# A minibinder against a leucine-rich repeat-containing protein

The binder covered a long, mostly helical surface of a leucine-rich repeat-containing protein from Pseudomonadota, possibly one domain of a larger protein. Hydrophobic patches lay among charged side chains, with the target's C-terminal tail alongside.

Target sequence: MTELEQQYRQLSFDQRMEMALAADLEPCWRPFLVRDQHAQVKAYFSRRLDLQPDEVALLLADPNQTVRLNCAKRPDLTPEQVAACVNDRDPNLRYFVARNPLLSEDQREQLMDDEDELVRIAVRKGPKQRGTRARPGQAEMIR

The starting design, a 74-residue minibinder, met this surface with its N-terminal loop and its first and third helices.

Starting sequence: QRPFFLEDLENEALMLFMAWYNLRKSLDKEGRKKALDEVFDKLIEFAKENGVELSKEEVREFMREEFGDEFEKV

In silico complex, binder last:
């Protein structure tokens, strides 16, 4: 167990939640946050605007549904990641990717025939405009 | 109190709405309306658990923006 791993394990849940959204997050903590055992920490981390491609890949494959749903909304998915969401068995994930501006025209045509009616409705509504003025490491908040 | 994000509300709203939407055909008109009102109540409670007070009208408006107004016609 590395010294950093020992230090991370000593942090409380509240400390890890605060760290996940910190504007001044030290990069050494990122590998622990993206793999945190608590889904809420990963869900908060998944809302950062400054995620690296490998971090997005890990979170999109996370066992927790909320973490994956957050990723389906992201503007920085690769074409392969978008395709994975389009073909996912979870209609909630297909719903959010159907509203993602990265969706290709061929993928729109596919989702127009989706088995789930709400996914079909989502693709007909088109891309959802999301906040893009946020500072790095921050997400749009309701308050 | 931790921040409450739009993404949190969107995720919860979709999960509740999708469940209601799939159930609606097994309900009569009054049952659909009552079950939908329960979706609104659950979203209000979800937000309250996260430190945000939303009125039923604010939730209804959010739902209209997200899913359109067709759900009120079923």

Every structure and outcome here was computed, not measured in an experiment. Each trial mutated the best design so far, called the incumbent, and was judged against it.

## The N-terminal loop and the first helix

Trial 1 combined L6Y and M15I in the first helix. Leu6 had rested on target Ile142, while Met15 only grazed target Gln65 and Asn92. The predicted interface was better, and the variant became the incumbent. Tyr6 kept the packing and hydrogen-bonded to target Lys128 and, backbone to backbone, Glu140. Ile15 settled against target Leu69. Either the polar bonds or the closer packing could have helped.

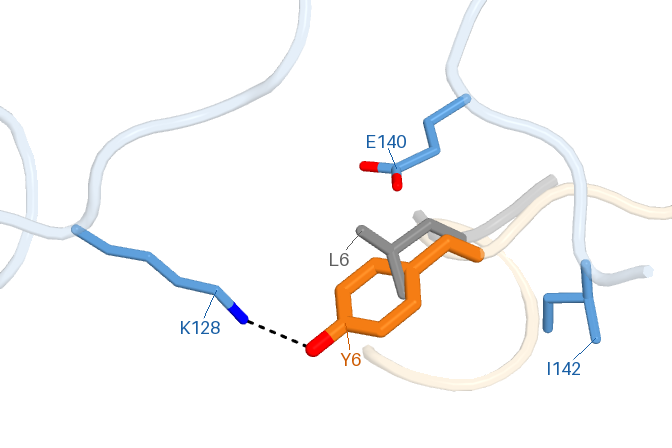
L6Y beside target Lys128, Glu140 and Ile142, with the old side chain gray, the new one orange and target residues blue. In every panel, a dashed line is a polar contact in that particular model; the text follows the consensus of the predictions, so the two can differ.

Trial 2 paired Y6Q, replacing that tyrosine, with E7K, where the binder's backbone had bonded to target Lys73. The modelled variant looked like a worse binder than the incumbent and was dropped. Gln6 found no stable partner, while Lys7 kept the backbone bond and lay against target Lys73. The missing ring or the neighbouring positive charges may have been responsible.

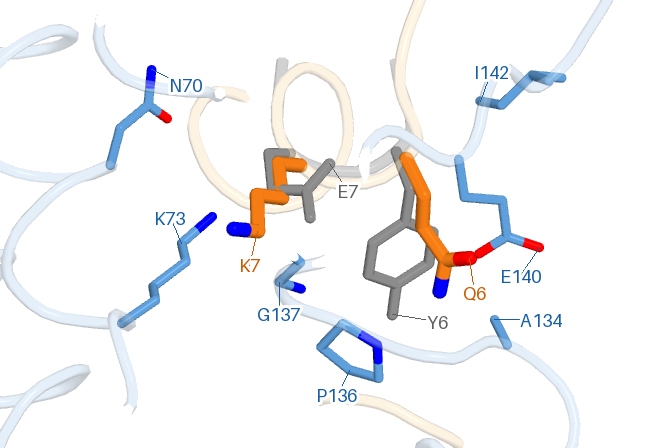
Y6Q and E7K with target residues including Lys73, Glu140 and Ile142.

Trial 3 introduced R2N and N11Q. In the loop, Arg2 had touched target Met17 and Tyr44; in the helix, Asn11 had touched target Leu69 and hydrogen-bonded to Asn70 and Lys73. Predicted binding worsened, and neither mutation was kept. Gln11 preserved those bonds, but Asn2 made little contact, the binder shifted, and Phe5 left target Leu21, Tyr44 and Arg47. A loosened loop seemed a plausible cause.

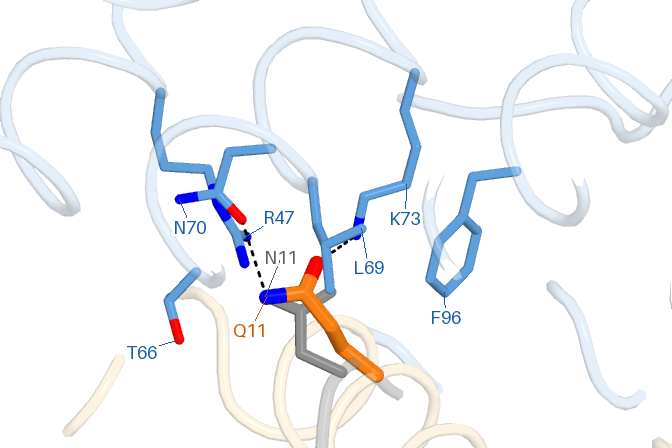
N11Q among target residues including Leu69, Asn70, Lys73 and Phe96.

Trial 4 made F4H and L14N. The loop's Phe4 had leaned on target Ile142, and mid-helix Leu14 on target Asn92, Tyr95 and Phe96. The variant was expected to bind less avidly and was set aside. The binder moved, leaving His4 with only glancing contacts. Asn14 hydrogen-bonded to target Asn92, but its polar amide probably suited the adjacent aromatic rings poorly, although the mutations were not tested separately.

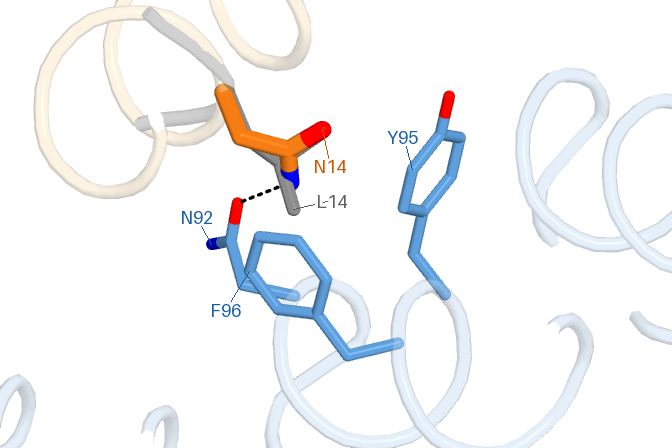
L14N against target Asn92, Tyr95 and Phe96.

Trial 5 joined E10F with E65D. Glu10 had formed salt bridges with target Lys73, Lys128 and Arg130 and touched Phe96; Glu65, in the third helix, had scarcely reached target Lys125. Carrying both mutations, the binder formed a far weaker predicted interaction, so the incumbent stayed. Phe10 lay against target Phe96 and Lys128, and Asp65 against target Arg133. Removing the acid from a basic cluster was the likelier cause.

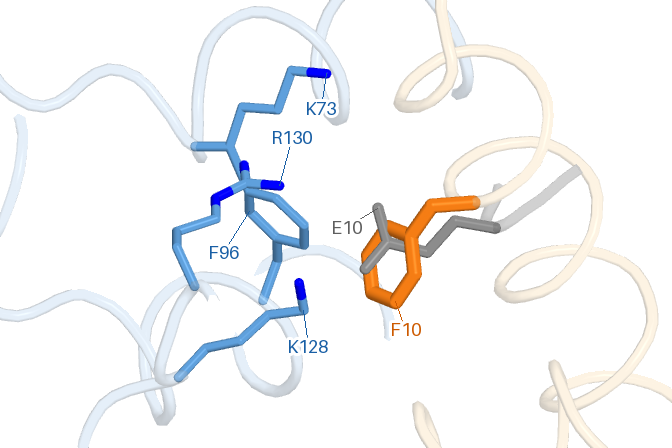
E10F amid target Lys73, Phe96, Lys128 and Arg130.

Trial 6 tested L9K, at a first-helix leucine that had contacted target Ile142. Modelled binding suffered greatly, and leucine was retained. Lys9 had no lasting contact, and the binder slid into a different position, losing loop contacts with target Met17, Leu21 and Tyr44. A charged side chain presumably could not replace the hydrophobic contact with the tail.

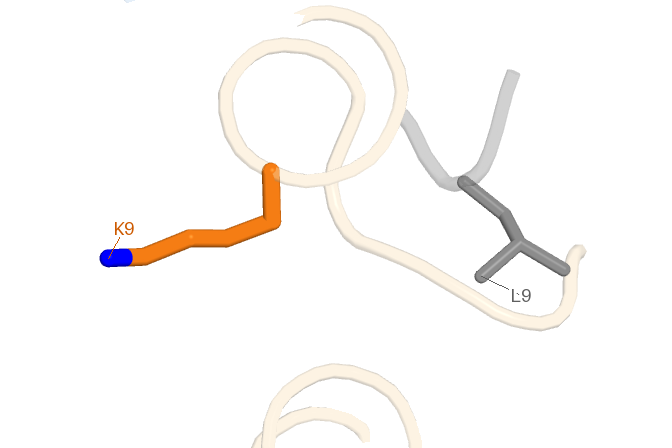
L9K, with the old binder laid onto the new pose and no target residue near enough to draw.

Trial 7 made F4L, changing the loop residue that lay on target Ile142. The predicted interface was about equal to that of the incumbent, which remained in place. Leu4 touched the same isoleucine and shared a backbone hydrogen bond with it, suggesting that the ring was dispensable.

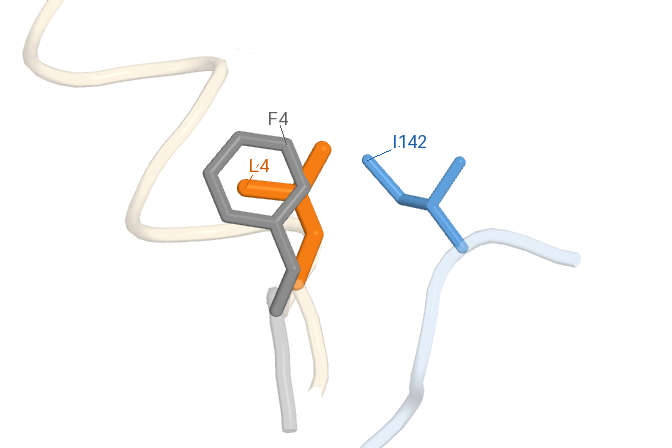
F4L beside target Ile142.

## The middle and far end of the first helix

Trial 8 combined N11D and Y21R. Asn11 had bonded to target Asn70 and Lys73, while Tyr21 had bonded to target Glu117 and rested on it and Leu118. The variant looked like a far worse binder in the prediction and was discarded. It could not be placed reliably on the target, so no contacts could explain the loss or single out either mutation.

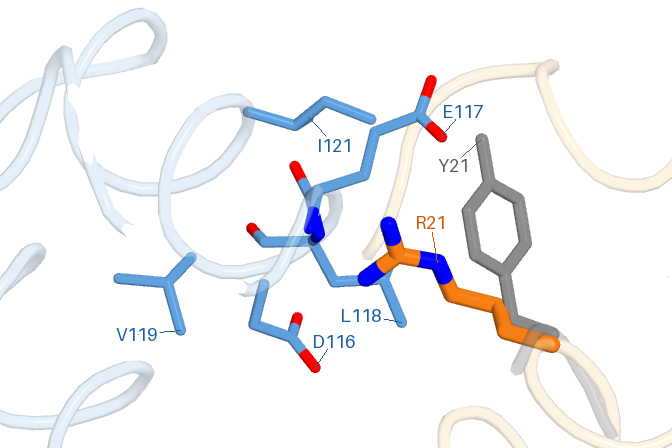
Y21R laid onto the earlier design's pose, near target residues including Glu117, Leu118 and Ile121.

Trial 9 introduced M18V. Met18 had stretched across target Pro91, Asn92, Tyr95, Asp116 and Leu118. Computed binding worsened sharply, and methionine stayed. Of those partners, Val18 reached only Asn92 and Leu118, and binder Asn22 lost its hydrogen bond to target Asp116. The short, branched valine probably could not fill the space that flexible methionine had occupied.

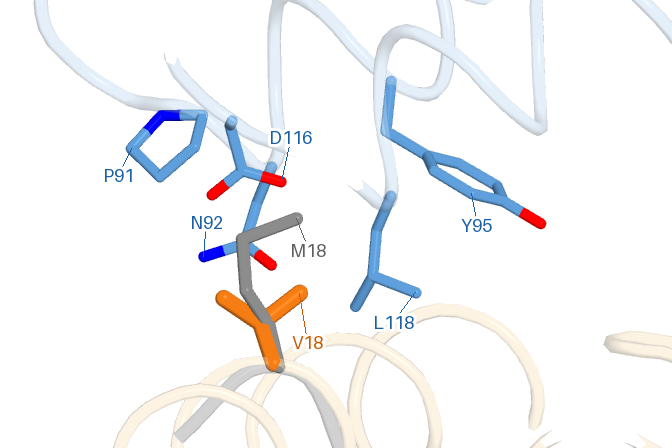
M18V with target Pro91, Asn92, Tyr95, Asp116 and Leu118.

## The target's tail and the binder's third helix

Trial 10 tried F4M, again at the loop contact with target Ile142. The variant was expected to bind about as well as the incumbent and was not adopted. Met4 held that isoleucine only through a backbone hydrogen bond, implying that side-chain packing here contributed little.

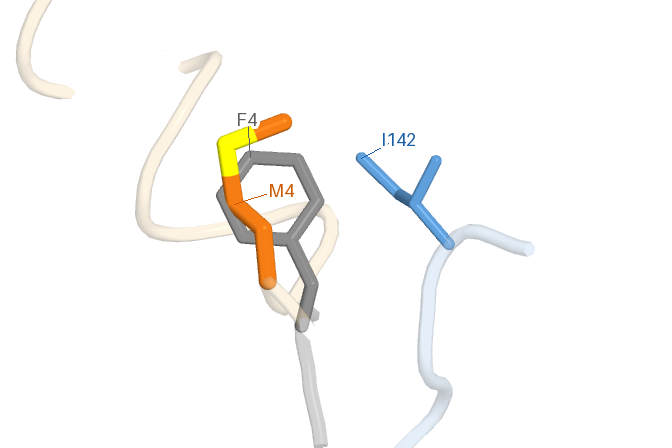
F4M next to target Ile142.

Trial 11 made F67L in the third helix, where Phe67 had lain against target Tyr95. With leucine, the binder formed a weaker predicted interaction, and the incumbent stood. Leu67 still touched that tyrosine and added a backbone bond to target Lys125, but binder Tyr6 lost its hold on target Lys128 and Ile142. An aromatic ring may have matched the target's tyrosine better than an aliphatic chain.

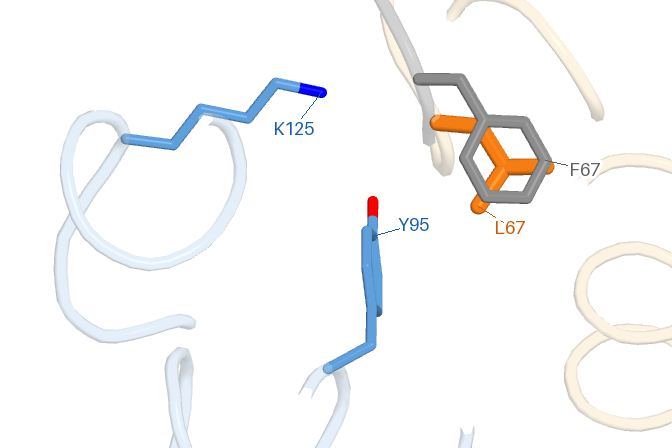
F67L near target Tyr95 and Lys125.

Trial 12 tested E58A, at a third-helix glutamate that had formed a salt bridge with target Arg143. Predicted binding was essentially unaffected, and the mutation was not carried forward. Ala58 made no persistent contact. The bridge to the tip of the tail apparently added little, as is common for exposed ion pairs.

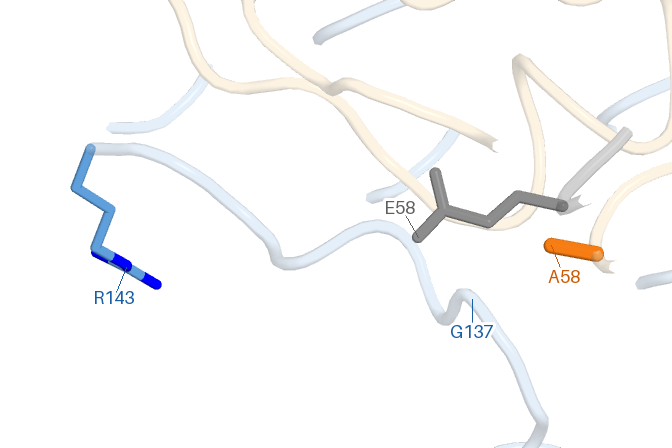
E58A with target Gly137 and Arg143.

Trial 13 introduced L9M at the first-helix contact with target Ile142. The computed interface roughly matched the incumbent's, so leucine remained. Met9 kept that contact, while binder Phe5 and Leu54 gained contacts with the tail and Tyr6 lost one. Set beside L9K, this suggested that hydrophobic character mattered more here than exact shape.

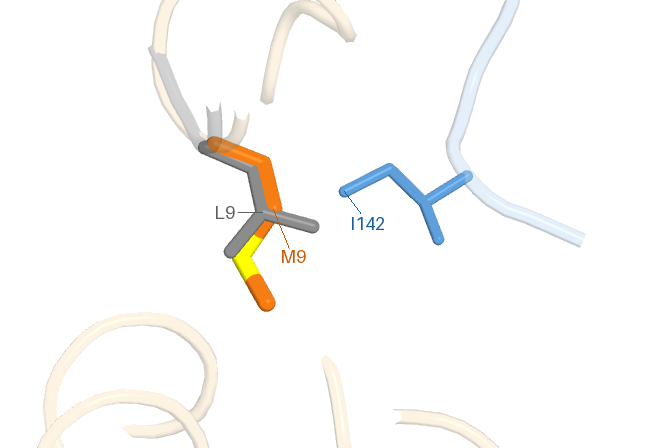
L9M against target Ile142.

Trial 14 made F67Y, adding a hydroxyl to the ring that met target Tyr95. The modelled variant looked like a better binder and became the incumbent. Tyr67 kept the same partner without a new hydrogen bond to the target. Elsewhere, Arg2 gained contact with target Phe13 and binder Glu58 lost its salt bridge. These contacts did not clearly explain the gain.

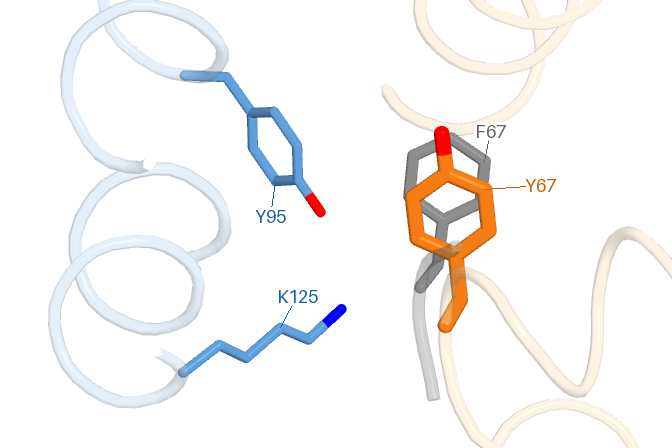
F67Y beside target Tyr95 and Lys125.

## The target-facing side of the first helix

Trial 15 tested N11W, at the asparagine that had touched target Leu69 and bonded to Asn70 and Lys73. Predicted binding worsened greatly, and asparagine was kept. The binder shifted, putting Trp11 against target Ala39, Gln40, Ala43, Tyr44 and Thr66. The indole was probably too bulky for the original site and unable to reproduce its hydrogen bonds.

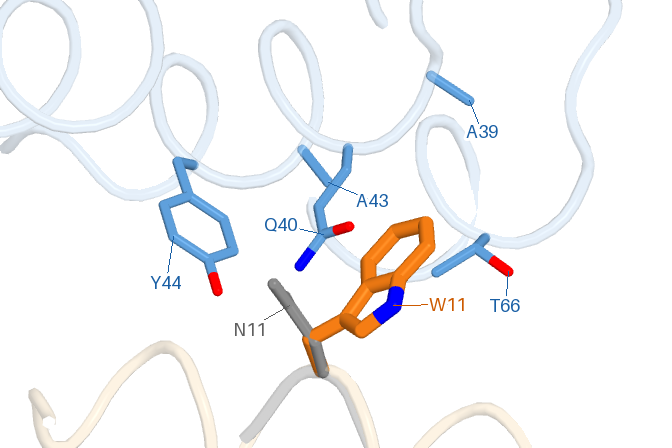
N11W, with the old binder laid onto the new pose, beside target Ala39, Gln40, Ala43, Tyr44 and Thr66.

Trial 16 made F17K, where Phe17 had rested on target Leu118. The variant was expected to bind far less avidly and was rejected. Lys17 still reached that leucine but sat close to target Lys125, and binder Met18 lost contact with target Asp116. Charge repulsion and poorer hydrophobic cover probably both contributed.

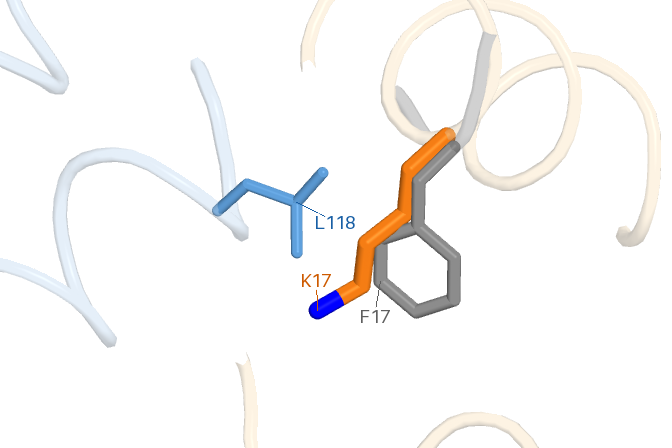
F17K against target Leu118.

## What the target wanted from a binder

The best design came from trial 14 and carried L6Y, M15I and F67Y. Its interface was confidently modelled, and it was predicted to bind better than the starting design.

Final sequence: QRPFFYEDLENEALILFMAWYNLRKSLDKEGRKKALDEVFDKLIEFAKENGVELSKEEVREFMREEYGDEFEKV

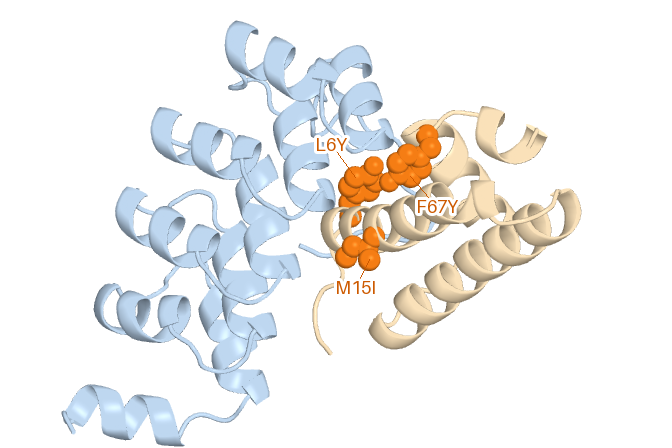
The whole final complex, with the target pale blue, the binder pale orange and side chains that differ from the start as orange spheres.

The predictions favored a first helix with a hydrophobic side chain at position 9, a small amide at 11, phenylalanine at 17 and a long, flexible methionine at 18. In the third helix, they favored an aromatic ring at 67, preferably tyrosine, against target Tyr95.

Evidence from paired mutations was less direct. It supported binder Glu10 in the target's basic cluster, Tyr6 beside target Lys128, hydrophobic Leu14 and Ile15, and a loop seated through Arg2 and Phe5. Binder position 4 accepted other hydrophobic residues, and position 58 did not need its charge.

The changes to avoid, on these predictions, were lysine at binder position 9 or 17, great bulk at 11, a shortened side chain at 18, loss of the ring at 67 and, probably, loss of the acid at 10.